# Mutating a helical minibinder against a Bacteroidales tetratricopeptide repeat protein

The target is a tetratricopeptide repeat protein from Bacteroidales, or possibly one domain of it: MEARYNNIRTLISEEKLEQAIKEIDEIIAQDANQDIAYYLKGNVFRKQQDWQNAINNYSLAIEINPSSPAKDARDMCIEILNFYNTDMYNH

The starting binder has 78 residues: SLEEIIEELKEELRKIKEEMFSIMKKSDKAFDNPEESAREEARRLEEAWRELRKEFREVKREIREAERELRREEREAR

Structure prediction before any mutation:
């Protein structure tokens, strides 16, 4: 499992996001309680600048594991989303 | 003139936005790296983002105030 997650991290860093999502969804289909899978899915959405879906997946990771590294990533995504929603696009 | 001040403030706003986009790119890279130094960098970038967002809001407020004053001057000149 650890090697599989490391391969997914490499796919994400190389912007091969469709391949990464496919692998992540297969893991979740087999076991929906793996916090790391939701964290990595959040990373994919962050790369796509889909801030809301990134936040949603990071929140699932944190719910499963309160010590997840997703917390810092989610906090930044919330800041970015709030800027777009309230400061940049709210005329 | 108020028109010149407004244009200078709009240029400042654009520069702040460019800096915020640069921070967003750096933050994305920092979150790809699991090292503790990268997590510390990510937190530092979030703090910088928050400060720039505060500056963005302040400059936007100054633009609105200057625009309101310009409209008042235009009405009084009629």
């Amino acid at each position: 499992m650890e090697a599989r997650y490391n391969n997914i991290r490499t796919l994400i860093s190389e912007e091969k996001l469709e391949q990464a999502i496919k692998e992540i969804d297969e893991i979740i289909a087999q076991d929906a309680n793996q916090d790391i899978a939701y964290y990595l899915k959040g990373n994919v959405f962050r790369k796509q600048q889909d801030w809301q879906n990134a936040i949603n997946n990071y929140s699932l990771a944190i719910e499963i594991n309160p010590s997840s590294p997703a917390k810092d990533a989610r906090d930044m995504c919330i800041e970015i989303l709030n800027f777009y929603n309230t400061d940049m696009y709210n005329h | 003139s108020l028109e010149e001040i407004i244009e200078e403030l709009k240029e400042e706003l654009r520069k702040i936005k460019e800096e915020m986009f640069s921070i967003m790119k750096k933050s994305d890279k920092a979150f790809d790296n699991p090292e503790e130094s990268a997590r510390e960098e990510a937190r530092r970038l979030e703090e910088a983002w928050r400060e720039l967002r505060k500056e963005f809001r302040e400059v936007k407020r100054e633009i609105r105030e200057a625009e309101r004053e310009l409209r008042r001057e235009e009405r009084e000149a009629r």

The site is mostly helical. Target residues W51, M76, I80, F83, Y84 and M88 offer a largely nonpolar surface, accompanied by basic R46 and K47 and acidic D72, E79 and D87. Both binder helices lie against this surface, the first also meeting the basic residues and the second the acidic ones.

Every structure and outcome here comes from a computer prediction, and nothing has been measured in a laboratory. Each mutant is built from and compared with the incumbent, the best binder so far, and its mutations carry forward only if it takes over that role.

1. K17→V, in the first helix, is computed to be highly unfavorable. The lysine rests against target M88, which a short, branched valine may not reach. The mutant cannot be placed reliably on the target, however, so the cause is uncertain.

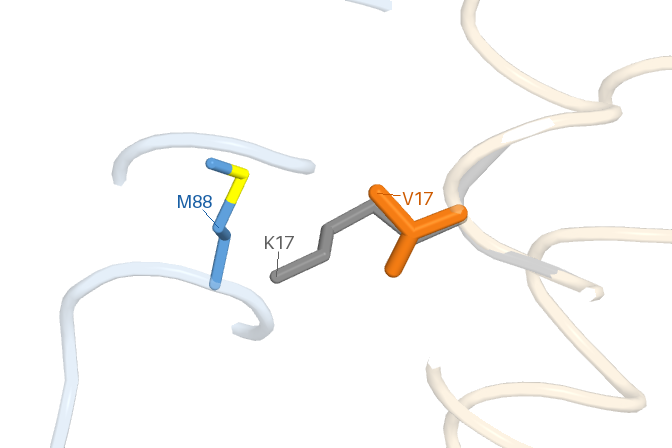
K17→V beside target M88, with the mutant laid onto the earlier pose, the old side chain gray, the new one orange and the target residue blue. Each close-up shows one of several predicted models, with close polar atoms joined by dashes; the text goes by what most predictions agree on, which may be fewer bonds.

2. With M20→V, M24→Y and W49→Y, the modelled interface deteriorates sharply. In the incumbent, M20 touches target F83, M24 meets target W51 and I80, and W49 spans target M76, E79, I80 and F83. Reshaping this much packing at once may spoil the fit, but no dependable complex emerges to show how.

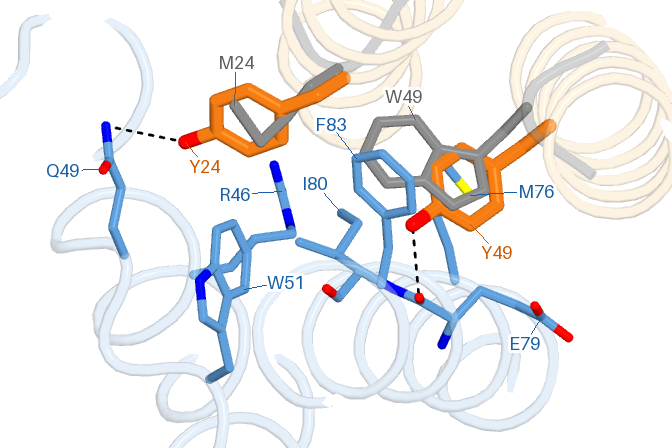
W49→Y and M24→Y, with target W51, M76, I80 and F83.

3. E46→Y, W49→L and R53→K, all in the second helix, are predicted to impair binding severely. The binder's placement becomes uncertain. The original R53 forms salt bridges with target E79 and D87 and a hydrogen bond to target T86, a network that lysine may struggle to reproduce, though its share of the loss is unknown.

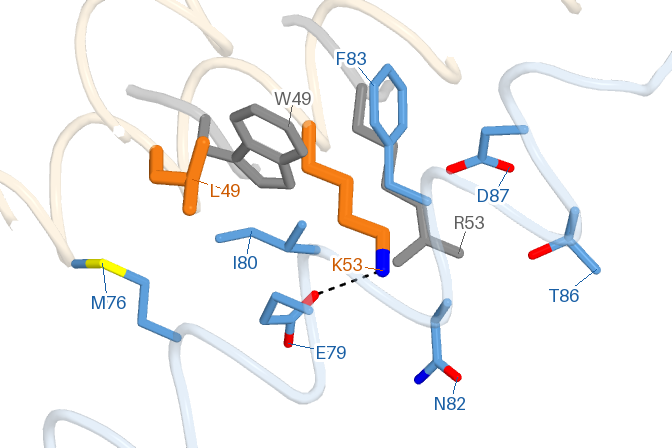
R53→K and W49→L, with target E79, F83, T86 and D87.

4. After R43→L, F56→V and R57→T, predicted affinity falls. Leucine still touches target D72 but cannot pair with its charge, valine keeps target F83 but loses D87, and threonine makes no lasting contact. Removing arginine salt bridges to target D72 and D87 is a plausible cost on this acidic surface.

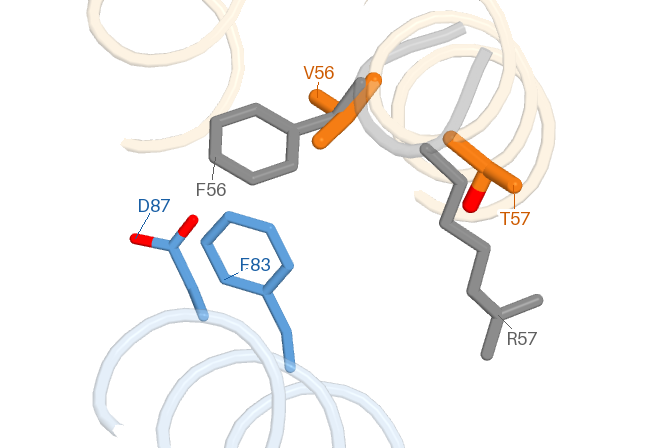
F56→V and R57→T, with target F83 and D87.

5. D28→N, W49→Y and F56→I make the modelled interaction much weaker. They remove the charge that pairs with target R46 and K47 and alter the aromatic side chains lying on target F83. Without a trustworthy bound structure, these effects cannot be separated.

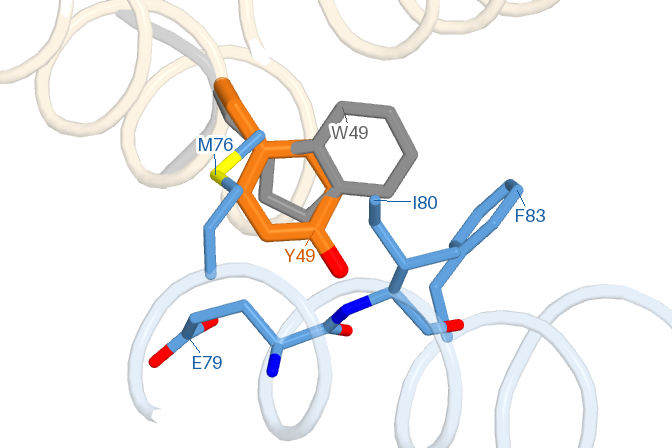
W49→Y, with the mutant laid onto the earlier pose beside target M76, E79, I80 and F83.

6. R57→F alone is computed to be unfavorable. The ring finds target F83 and T86, but the salt bridge to target D87 disappears, and the first helix loses packing against target Y84 and M88. Together with mutant 4, this suggests that position 57 is better served by a positive charge.

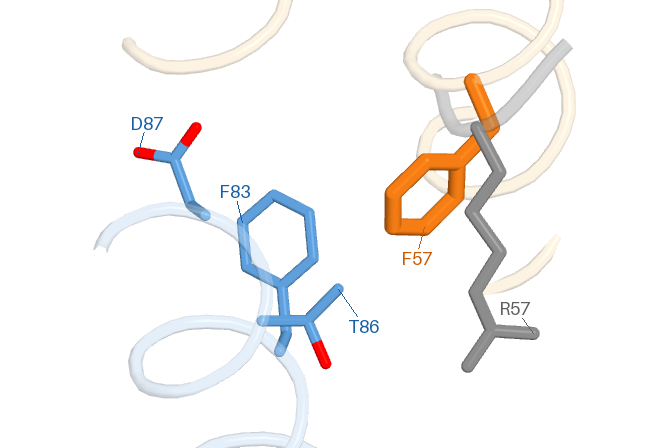
R57→F, with target F83, T86 and D87.

7. With F21→L, I23→Y and D32→E, predicted affinity falls steeply. Leucine only grazes target Y84, whereas phenylalanine covers both Y84 and M88, and the new tyrosine finds no steady partner. Glutamate lies against nonpolar target I12 without the aspartate's salt bridges to target R46 and K47. Preserving a charge does not guarantee preserving its partners.

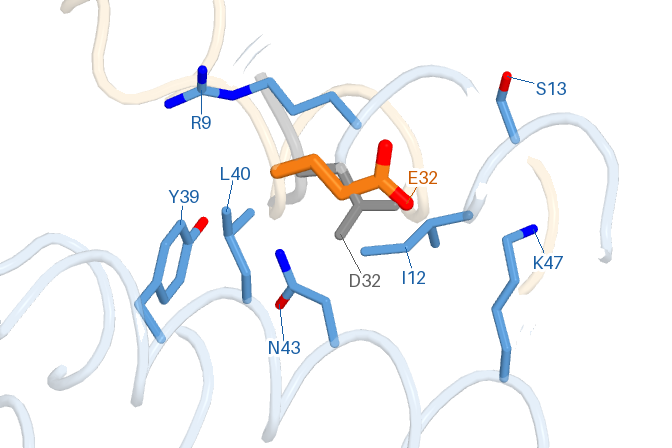
D32→E, with the old binder laid onto the new pose near target R9, I12, S13 and K47.

8. F21→R, M24→E and E46→F are predicted to improve binding, and this mutant becomes the incumbent. Position 21 moves from target Y84 and M88 to target Q49. Binder E24 gives up target W51, keeps I80 and hydrogen-bonds to Y84. At position 46, a carboxylate close to acidic target D75 and E79 gives way to a ring against target M76, E79 and I80. Relief of repulsion and the new hydrogen bond may both help, but neither is tested alone.

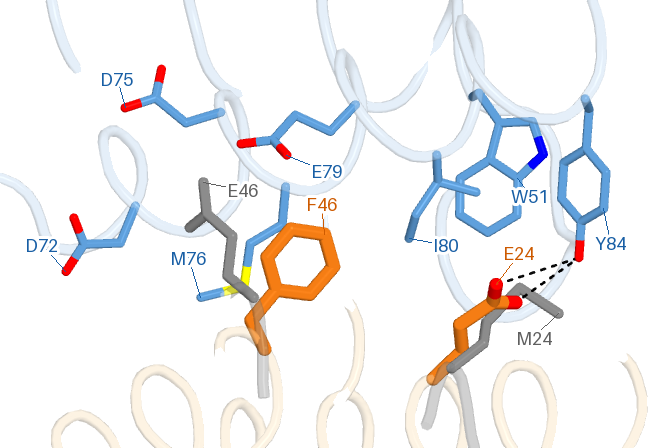
E46→F and M24→E, with target D75, M76, E79, I80 and Y84.

9. The modelled interface deteriorates greatly with E24→M, P34→E and R50→N. Restoring methionine keeps contact with target I80 but forfeits the hydrogen bond to target Y84, while asparagine loses the salt bridge to target E79. Binder E34, in the loop, gains a salt bridge to target R9, which apparently does not compensate.

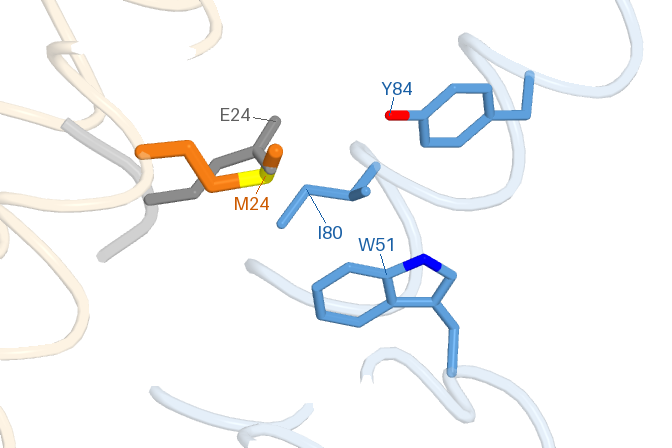
E24→M, with target W51, I80 and Y84.

10. M20→L, R21→Y and D28→S weaken the modelled interaction. Leucine retains target F83, tyrosine loses the arginine's contact with target Q49, and serine replaces a salt bridge to target R46 with a hydrogen bond. The visible losses lie at positions 21 and 28, but their separate costs are unknown.

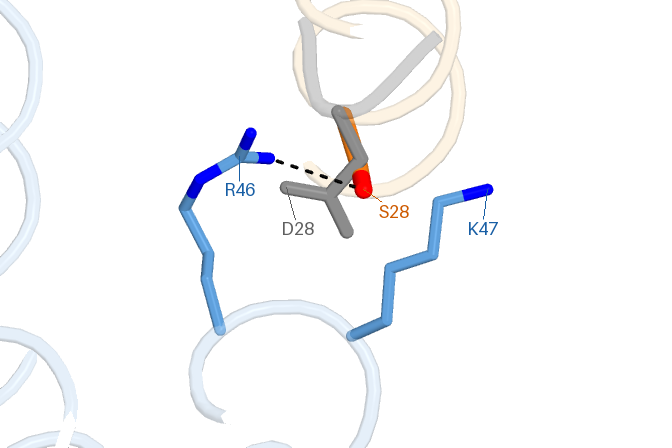
D28→S, with target R46 and K47.

11. E24→V, R43→I and R53→S are predicted to impair binding. Each removes a polar interaction: respectively, the hydrogen bond to target Y84 and the salt bridges to target D72 and E79. The shorter replacements still touch the target, valine only faintly, suggesting that contact alone is a poor substitute for matched polar groups here.

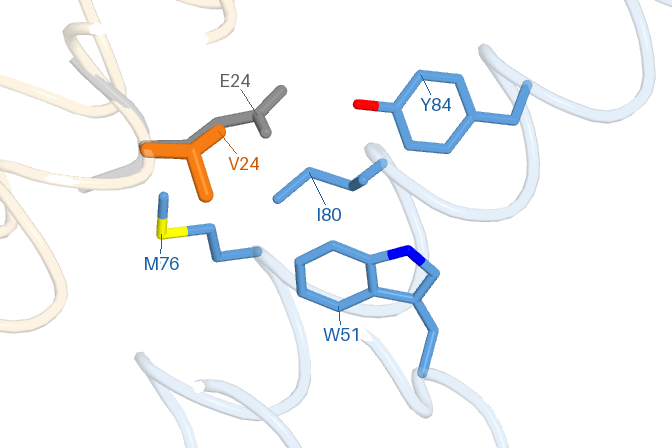
E24→V, with target W51, M76, I80 and Y84.

12. R39→V, W49→V and F56→Y leave predicted affinity essentially unchanged, so the incumbent stays. Position 39 lets go of target P69, position 49 keeps only target E79, and the tyrosine hydrogen-bonds to target D87. The binder also shifts, bringing its I16 onto target F83 and its M20 onto target I80, which may offset the missing tryptophan.

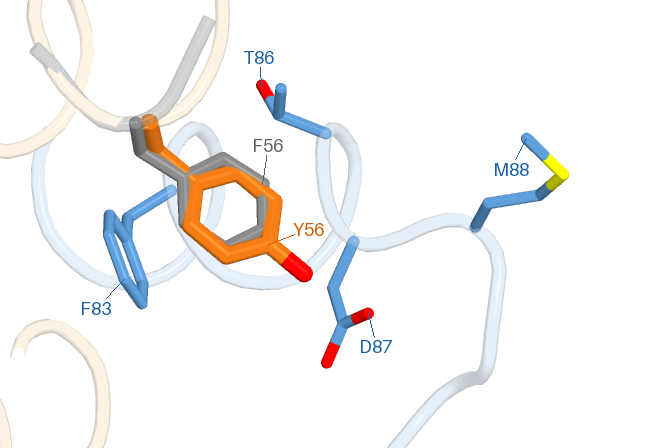
F56→Y, with the old binder laid onto the new pose beside target F83, T86, D87 and M88.

13. D32→L alone is computed to be favorable and is carried forward. The aspartate's salt bridge to target K47 is exchanged for packing against target R9, I12 and S13, and binder S27 gains a hydrogen bond to target R46. Leucine probably suits the nonpolar surface of target I12 better than the glutamate that reaches it in mutant 7.

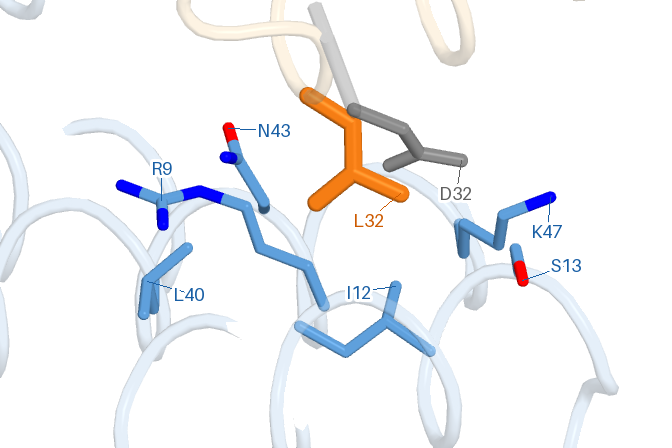
D32→L, with target R9, I12, S13 and K47.

14. With S27→I, D28→G and F31→L, the modelled interface improves, giving a new incumbent. Isoleucine lies against target R46 in place of the serine's hydrogen bond, and glycine gives up the salt bridge to that residue. Binder L31 keeps target R46 and A73 and a backbone hydrogen bond to target Y39, but loses target D72 and M76. Elsewhere, binder R21 gains a hydrogen bond to target Q49, and binder L32 reaches target N43. Smaller residues at 28 and 31 may let the helix settle better, although only the combination is tested.

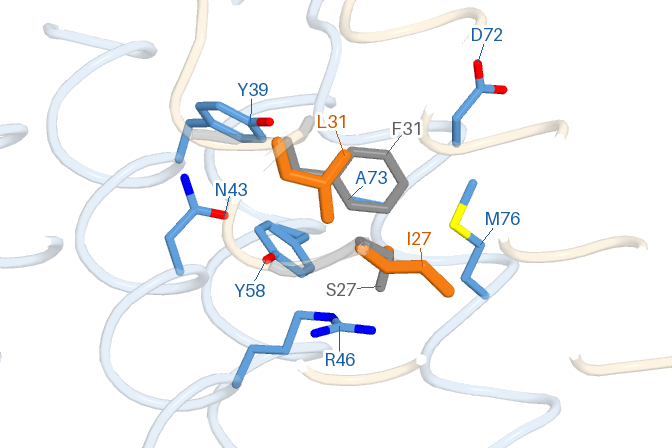
F31→L and S27→I, with target Y39, R46, A73 and M76.

15. Predicted affinity falls with I27→T, L31→N and R50→K. Threonine trades packing against target R46 for a hydrogen bond. Asparagine retains the backbone bond to target Y39 but loses the leucine's packing, and lysine scarcely reaches target E79, the arginine's salt bridge partner. Either the lost nonpolar contact or the lost ion pair could be responsible.

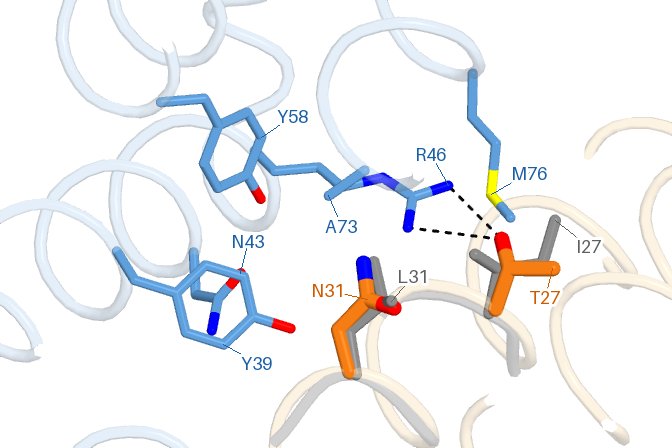
L31→N and I27→T, with target Y39, R46 and A73.

16. L32→P, F46→Y and K60→F make the modelled interaction far weaker. Proline loses target I12 and S13 and may also strain the end of the helix. Tyrosine adds a hydrogen bond to target E79 but leaves I80, while phenylalanine exchanges a hydrogen bond to the backbone of target D87 for contact with target H91. The loss cannot be assigned to any one of these.

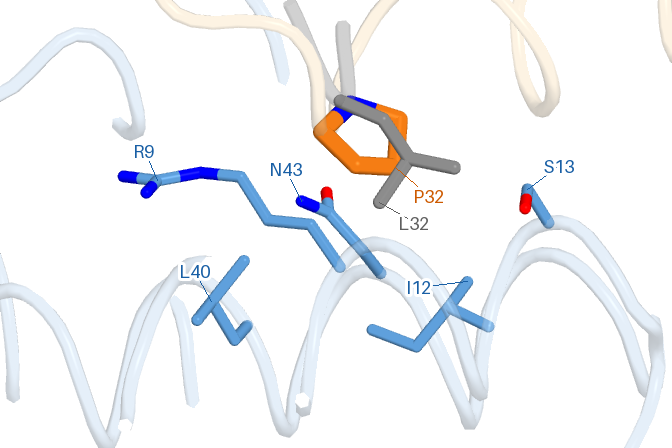
L32→P, with target R9, I12, S13 and N43.

The best design overall is mutant 14, whose interface is confidently modelled and predicted to be far better than the starting one. It carries F21→R, M24→E, S27→I, D28→G, F31→L, D32→L and E46→F.

Its sequence is: SLEEIIEELKEELRKIKEEMRSIEKKIGKALLNPEESAREEARRLFEAWRELRKEFREVKREIREAERELRREEREAR

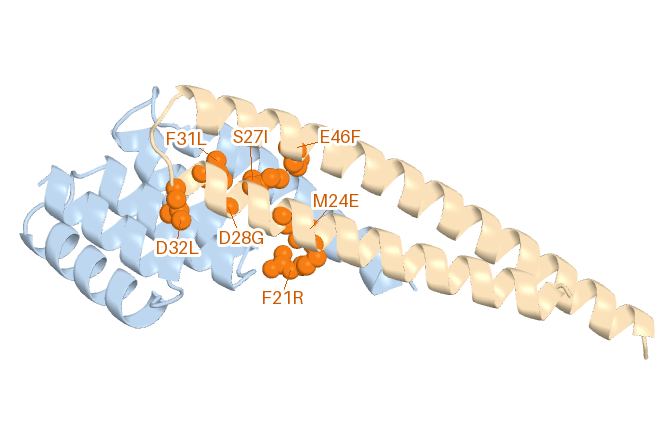
The whole final complex, with the target pale blue, the binder pale orange and the side chains that differ from the start as orange spheres.

Against this target, the predictions favor nonpolar side chains toward the end of the binder's first helix. Leucine at 32, against target I12 and S13, has the clearest support, while I27, G28 and L31, near target R46, are supported as a group. Earlier in that helix, they favor polar partners, with binder R21 and E24 hydrogen-bonding to target Q49 and Y84, and they favor keeping K17.

On the second helix, the preferred pattern is aromatic residues at 46, 49 and 56 over the target strip from M76 to M88, although W49 can be replaced without net cost in one shifted complex. Alongside them, binder arginines at 43, 50, 53 and 57 pair with target D72, E79 and D87. The predictions argue against valine at 17 and phenylalanine at 57. More tentatively, because the evidence comes from combined mutations, they argue against an acid at 46, glutamate or proline at 32, small polar residues at 27 and 31, and shortening the arginines that reach the target's acids.